# Antibody recognition of an Acidithiobacillus DUF5397 family protein

Target, a DUF5397 family protein from Acidithiobacillus: MPPLLENVLYNHEIRRVPMQPHIAGFPHPELIGTFRQFGPFGIPYQILKEGHDTVKGWTVEIEVPQTGERLEYPLKDALDDPEAR

Starting antibody Fv, numbered sequentially along each chain: VH: EVQLVESGGGLVQPGGSLRLSCVASGLTYNQNAMSWVRQAPGKGLEWVSAISYNGAYIYYSDSVKGRFTISRDSSMNTLYLQMDSLRVEDTAVYFCARHELVLPKPRASPSIFLAYWGQGTLVTVSS VL: QSVVTQPPSVSAAPGQKVTISCSGGSFDFRKYGVSWYQQLPGTAPKLLIYDNDKRASGIPDRFSGSKSGTSATLDITGLQTGDEADYYCGTLDSKRSEVVFGGGTKLTVL

All structures and outcomes here come from computation, and no affinity has been measured.

## Heavy Y59Q, L101G, P104F; light Y32H

Heavy Y59 lies against target P40 and F41 and hydrogen-bonds to the P40 backbone. In CDR-H3, L101 touches target F38, and P104 meets target F38, L71 and Y73. Light Y32 grazes target G39 and D81.

The design is predicted to bind worse and is dropped. It yields no reliable structure, though lost nonpolar contact at heavy 59 and 101 is a plausible cause.

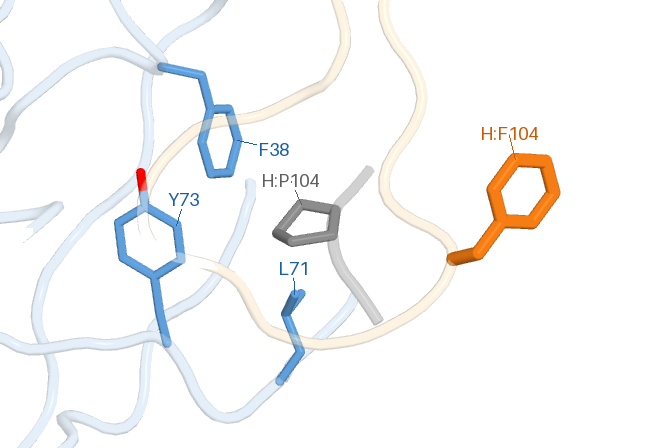
Heavy P104F laid onto the earlier pose near target F38, L71 and Y73, with the old side chain gray, the new one orange and target residues blue. Only one of the repeated predictions is pictured each time, with dashes for its possible hydrogen bonds; a bond that most other predictions lack is treated as absent in the text.

## Heavy Q31L, H99Y

Heavy Q31, in CDR-H1, touches target Q66, while H99, in CDR-H3, rests against target F41.

Predicted affinity is essentially unchanged, so the starting design remains the running best. Both replacements keep their partners, although heavy Y59 loses its hydrogen bond. Tyrosine probably serves much as the histidine ring does.

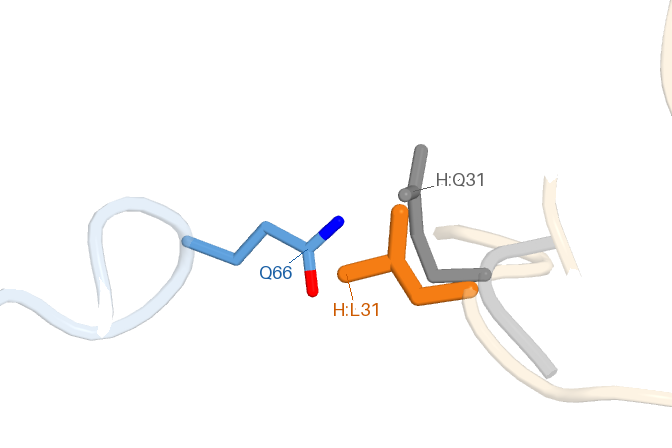
Heavy Q31L beside target Q66.

## Heavy A33D, K105N

Heavy A33, in CDR-H1, sits against target F41, and heavy K105 only brushes target E72.

The pair ranks lower and is discarded. The modelled pose is uncertain, but burying an aspartate against a phenylalanine ring would likely be costly.

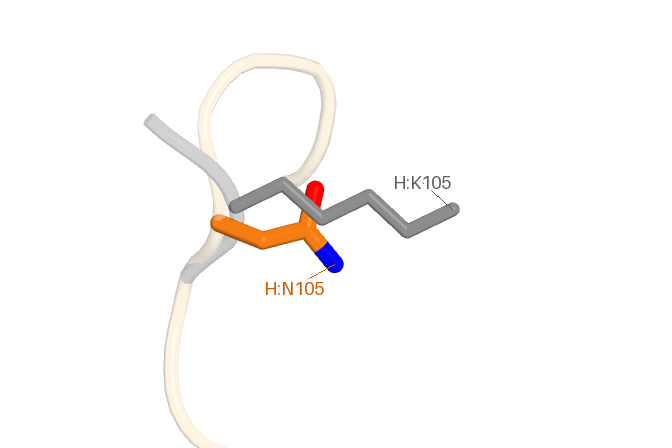
Heavy K105N, with no target residue close enough to draw.

## Light L92G, E98A

In CDR-L3, L92 contacts target P40 and F41, while E98 skims target F41.

The prediction is level, and neither mutation is kept. Both positions lose touch with the target. Heavy Y57 takes over contact with target P40 from heavy Y59, which may compensate.

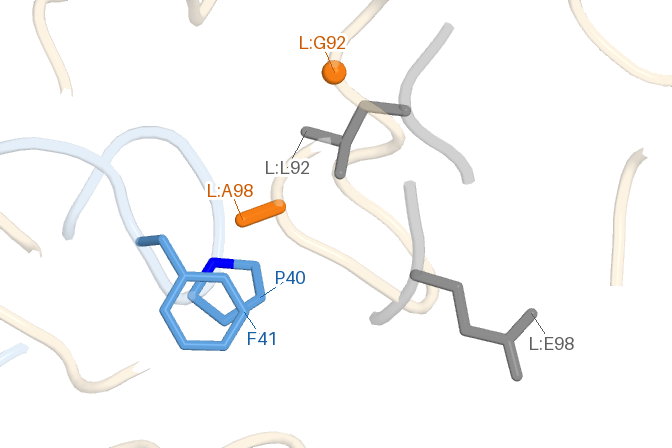
Light L92G and E98A near target P40 and F41.

## Heavy Y57W, L103Y; light Y32T, S94R

Heavy Y57, in CDR-H2, covers target Q37, P82, E83 and R85 and hydrogen-bonds to the E83 backbone. Heavy L103 meets target F38, V64 and E69. Light Y32 and S94 make only glancing contacts.

Predicted affinity decreases, leaving the starting design in place. Larger rings may crowd well-fitted sites, but no dependable pose is available to check this.

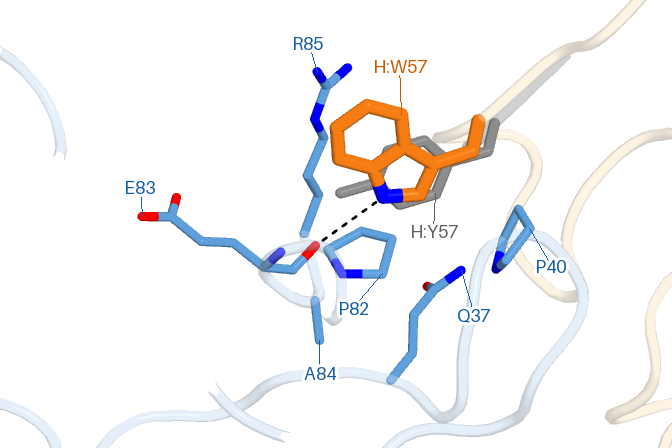
Heavy Y57W near target Q37, P40 and P82 to R85.

## Heavy S52N, Y53F, L101T; light K95S

Heavy Y53, in CDR-H2, leans on target P44, and heavy L101 on target F38. Heavy S52 and light K95 have no lasting partners.

This design is predicted to bind far better and becomes the running best. Heavy N52 hydrogen-bonds to target Q37, and heavy F53 adds target A84. Heavy T101 keeps target F38 while gaining contact with target I43 and a hydrogen bond to its backbone. Light S95 stays clear. The new polar pairings probably help, though no mutation is tested alone.

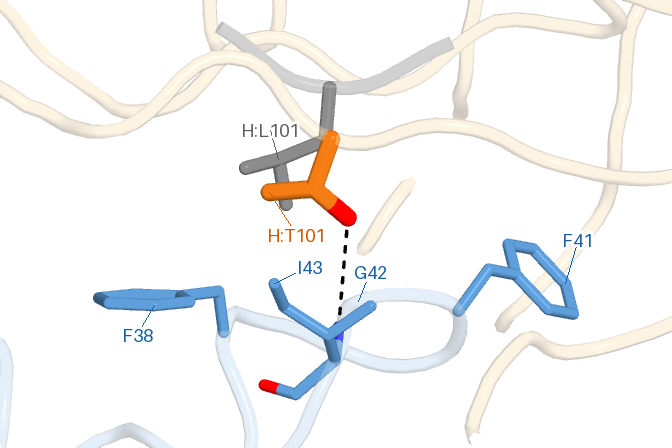
Heavy L101T among target F38, F41, G42 and I43.

## Heavy H99F, P104N

Heavy H99 adjoins target F41, and heavy P104 nestles among target F38, L71 and Y73.

The pair comes out ahead in the prediction and is carried forward. Heavy F99 retains target F41, a suitably nonpolar partner. Heavy N104 makes no stable contact, but heavy A108 now touches target L71 and Y73 and forms a backbone-to-backbone hydrogen bond with target E72. Removing proline may let the loop settle against this strand.

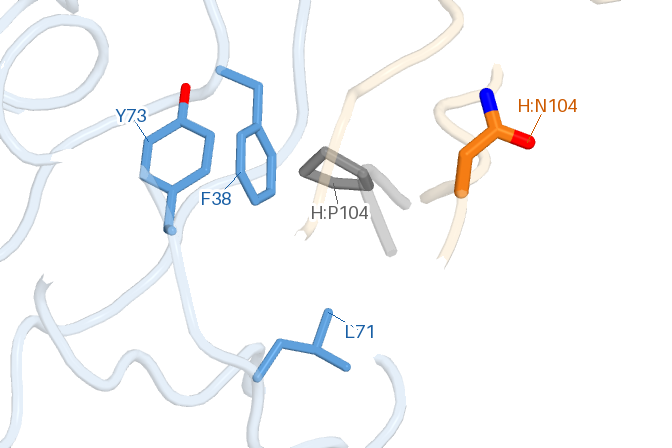
Heavy P104N near target F38, L71 and Y73.

## Heavy F53R, Y57V, F99I, I112L

Heavy F53 touches target Q37, P44 and A84, while heavy Y57 spans target Q37, P82 and E83. Heavy F99 meets target F41, and I112, in CDR-H3, meets target F38 and F41.

Predicted affinity decreases sharply, and the design is set aside. Heavy R53 gains a hydrogen bond to the target R85 backbone and heavy I99 still reaches target F41, but heavy V57 and L112 make only faint contact. Giving up the broad aromatic surfaces probably outweighs the new bond.

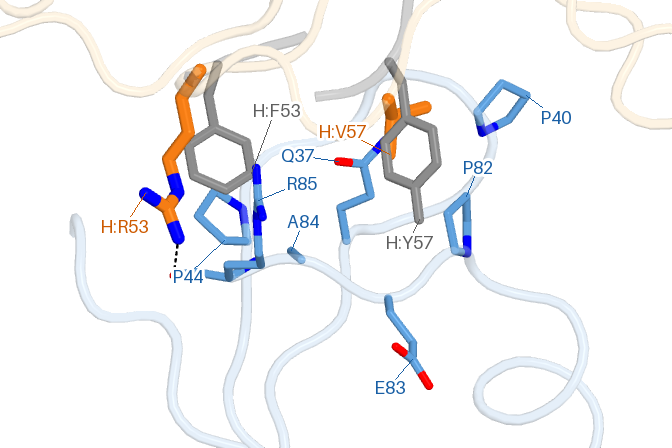
Heavy Y57V and F53R near target Q37, P44 and P82 to R85.

## Heavy Q31F, Y59V, L103T, I112W

Heavy Q31 now touches target P44, and heavy Y59 covers target P40 and F41. Target F38 is flanked by heavy L103, which also meets target L71, and heavy I112, which also meets target F41.

The design ranks far lower and is not kept. The pose shifts: heavy V59 misses target P40, heavy W112 loses contact, and heavy A108 loses its backbone bond. Heavy F31 and T103 form hydrogen bonds to target Q66 and E69 respectively, apparently too little to offset the disturbed nonpolar core.

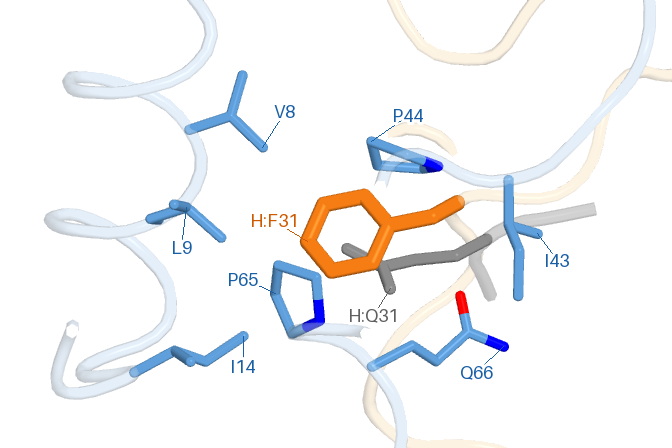
Heavy Q31F near target V8, P44 and Q66.

## Heavy Y29F, Q31K, F53N, I112L

In CDR-H1, Y29 contacts target Q66 and Q31 contacts target P44. Heavy F53 covers target Q37, P44 and A84, and heavy I112 adjoins target F38 and F41.

These mutations are predicted to weaken binding greatly, so the running best stands. Heavy K31 reaches target Q66, but heavy F29 disengages, N53 keeps only marginal contact and L112 trades target F38 for G42. Losing the ring at heavy 53 may contribute, as may the lost heavy A108 backbone bond.

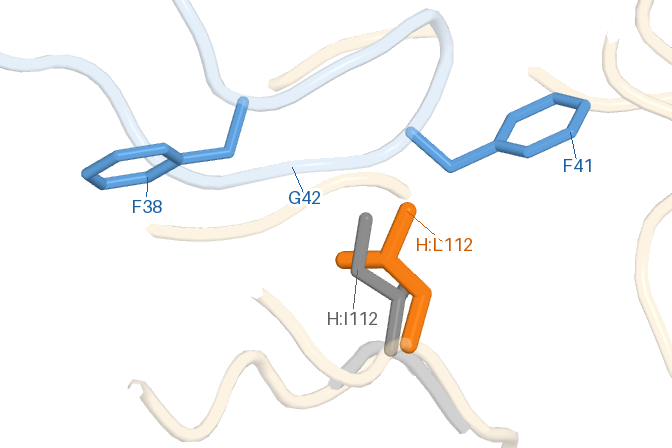
Heavy I112L beside target F38, F41 and G42.

## Heavy Y29H, A50W, Y57S, T101W

Heavy Y29 touches target Q66, and A50, in CDR-H2, touches target F41. Heavy Y57 and T101 hydrogen-bond to the backbones of target E83 and I43 respectively.

The design comes out far behind in the prediction and is dropped. Both backbone bonds disappear, as does the heavy N52 bond to target Q37. Heavy H29 disengages, and heavy W101 turns toward target V64, Q66 and T67. Heavy W50 keeps target F41 while heavy Y59 loses it, suggesting crowding.

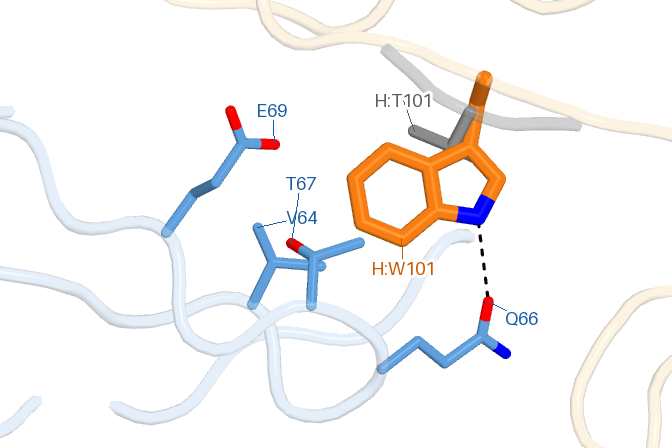
Heavy T101W near target V64, Q66, T67 and E69, with the old binder laid onto the new pose.

## Heavy R107Y, I112L

Heavy R107, in CDR-H3, grazes target T54, T59 and E72, while heavy I112 contacts target F38 and F41.

The design ranks about the same and is not adopted. Heavy Y107 settles against target T59 and E72, and heavy L112 keeps target F41. Leucine here therefore seems unlikely to explain the earlier large losses by itself.

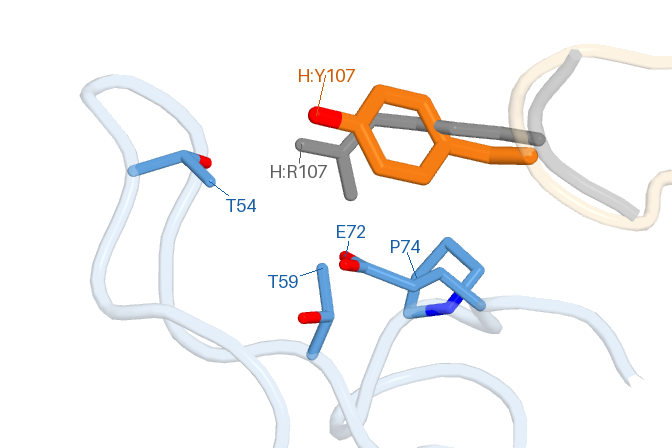
Heavy R107Y near target T54, T59, E72 and P74.

## Heavy T101L, L103F, K105W, P110W

Heavy T101, L103 and P110 all touch target F38, with T101 also bonded to the target I43 backbone. Heavy K105 lies along target L71 and forms a salt bridge with target E69.

The design is predicted to bind far worse and is discarded. Its placement is unreliable, but leucine cannot supply threonine's hydroxyl, and the large rings may overfill the loop's site.

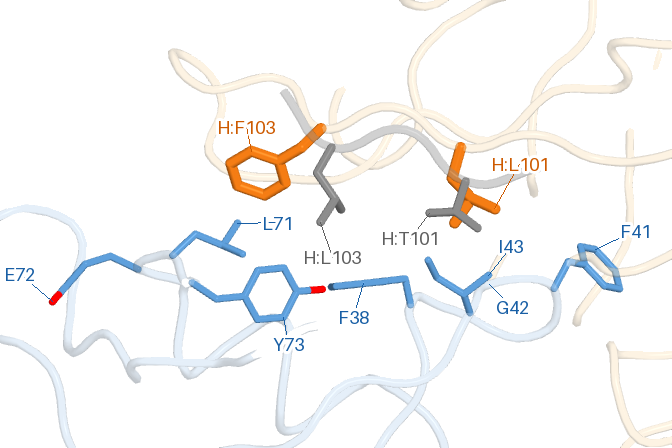
Heavy T101L and L103F near target F38, I43, L71 and Y73.

## Heavy I112V; light L92T

Heavy I112 and light L92 both border target F41, and the isoleucine also reaches target F38.

Predicted affinity holds steady, and the running best is unchanged. Both smaller residues keep target F41, and heavy V112 meets target G42 instead of F38. These positions seem to tolerate modest trimming.

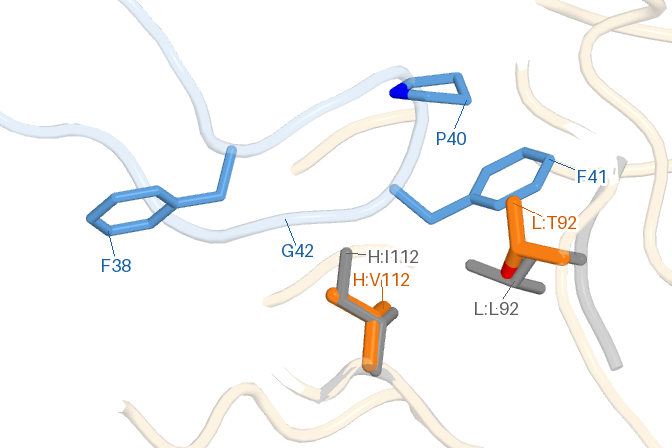
Heavy I112V and light L92T near target F38, P40, F41 and G42.

## Heavy Y29Q, F53Y, F99R; light S97D

Heavy Y29 meets target Q66, heavy F53 covers target Q37, P44 and A84, and heavy F99 abuts target F41. Light S97, in CDR-L3, touches target P40.

Predicted affinity decreases steeply, and nothing is carried forward. No trustworthy pose emerges, though charges beside the nonpolar target P40 and F41 are likely suspects.

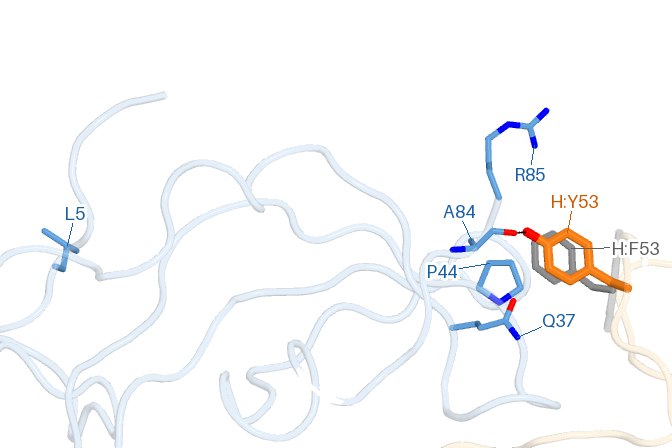
Heavy F53Y near target L5, Q37, P44, A84 and R85.

## Heavy Q31F, P110A; light L92I, S97A

Heavy Q31 touches target P44, and heavy P110 touches target F38. Light L92 and S97 meet target F41 and P40 respectively.

The combination is predicted to strengthen binding and becomes the running best. Heavy F31 contacts target V8 and Q66, and heavy Y29 reaches target H12. The other mutated positions keep their partners, while heavy K105 loses its salt bridge. Extending onto the target helix may help, but Q31F also appears in a much poorer design, so its own contribution is uncertain.

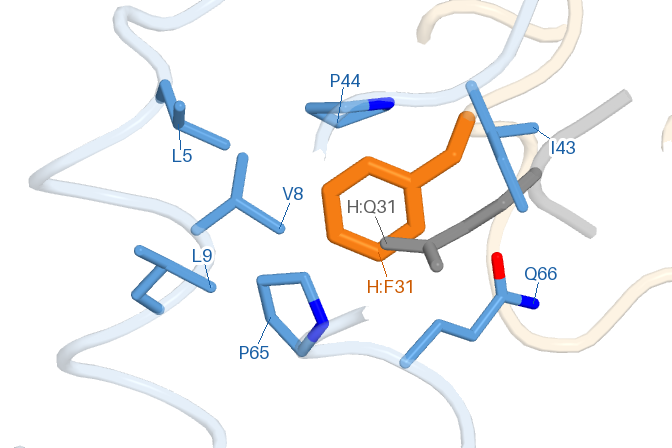
Heavy Q31F near target L5, V8, L9, P44 and Q66.

## What the target asks of a binder

This last design is the best overall, with a confidently modelled interface, and is predicted to bind far better than the start.

Final sequence: VH: EVQLVESGGGLVQPGGSLRLSCVASGLTYNFNAMSWVRQAPGKGLEWVSAINFNGAYIYYSDSVKGRFTISRDSSMNTLYLQMDSLRVEDTAVYFCARFETVLNKPRASASIFLAYWGQGTLVTVSS VL: QSVVTQPPSVSAAPGQKVTISCSGGSFDFRKYGVSWYQQLPGTAPKLLIYDNDKRASGIPDRFSGSKSGTSATLDITGLQTGDEADYYCGTIDSSRAEVVFGGGTKLTVL

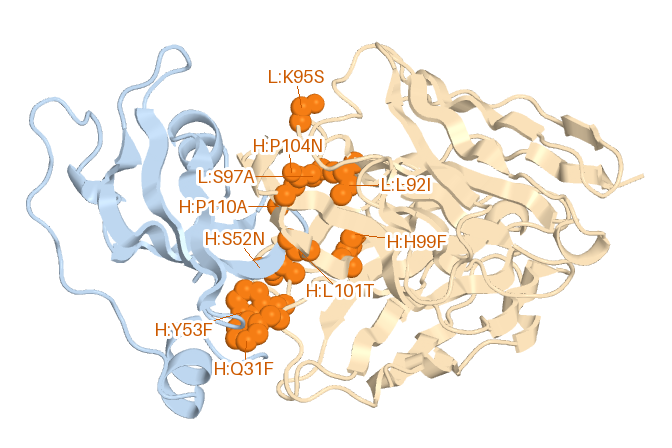
The final complex, with the target pale blue, the binder pale orange and side chains that differ from the start as orange spheres.

The predictions favor a close, largely nonpolar enclosure for target F38, P40 and F41. It uses small residues at heavy 33, 50 and 110 and light 97, aromatic rings at heavy 47, 59 and 99, and medium aliphatic side chains at heavy 103 and 112 and light 92 and 99.

Around this core they favor heavy N52 bonded to target Q37, heavy T101 to the target I43 backbone and heavy Y57 to the target E83 backbone. Rings at heavy 29, 31 and 53 cover the target's N-terminal helix and P44, and heavy N104 may let CDR-H3 settle.

They disfavor charges beside target P40 and F41, extra bulk at heavy 50, 101, 103, 110 and 112, and loss of the rings at heavy 53, 57 and 59. Because every design combines mutations, these preferences remain inferences.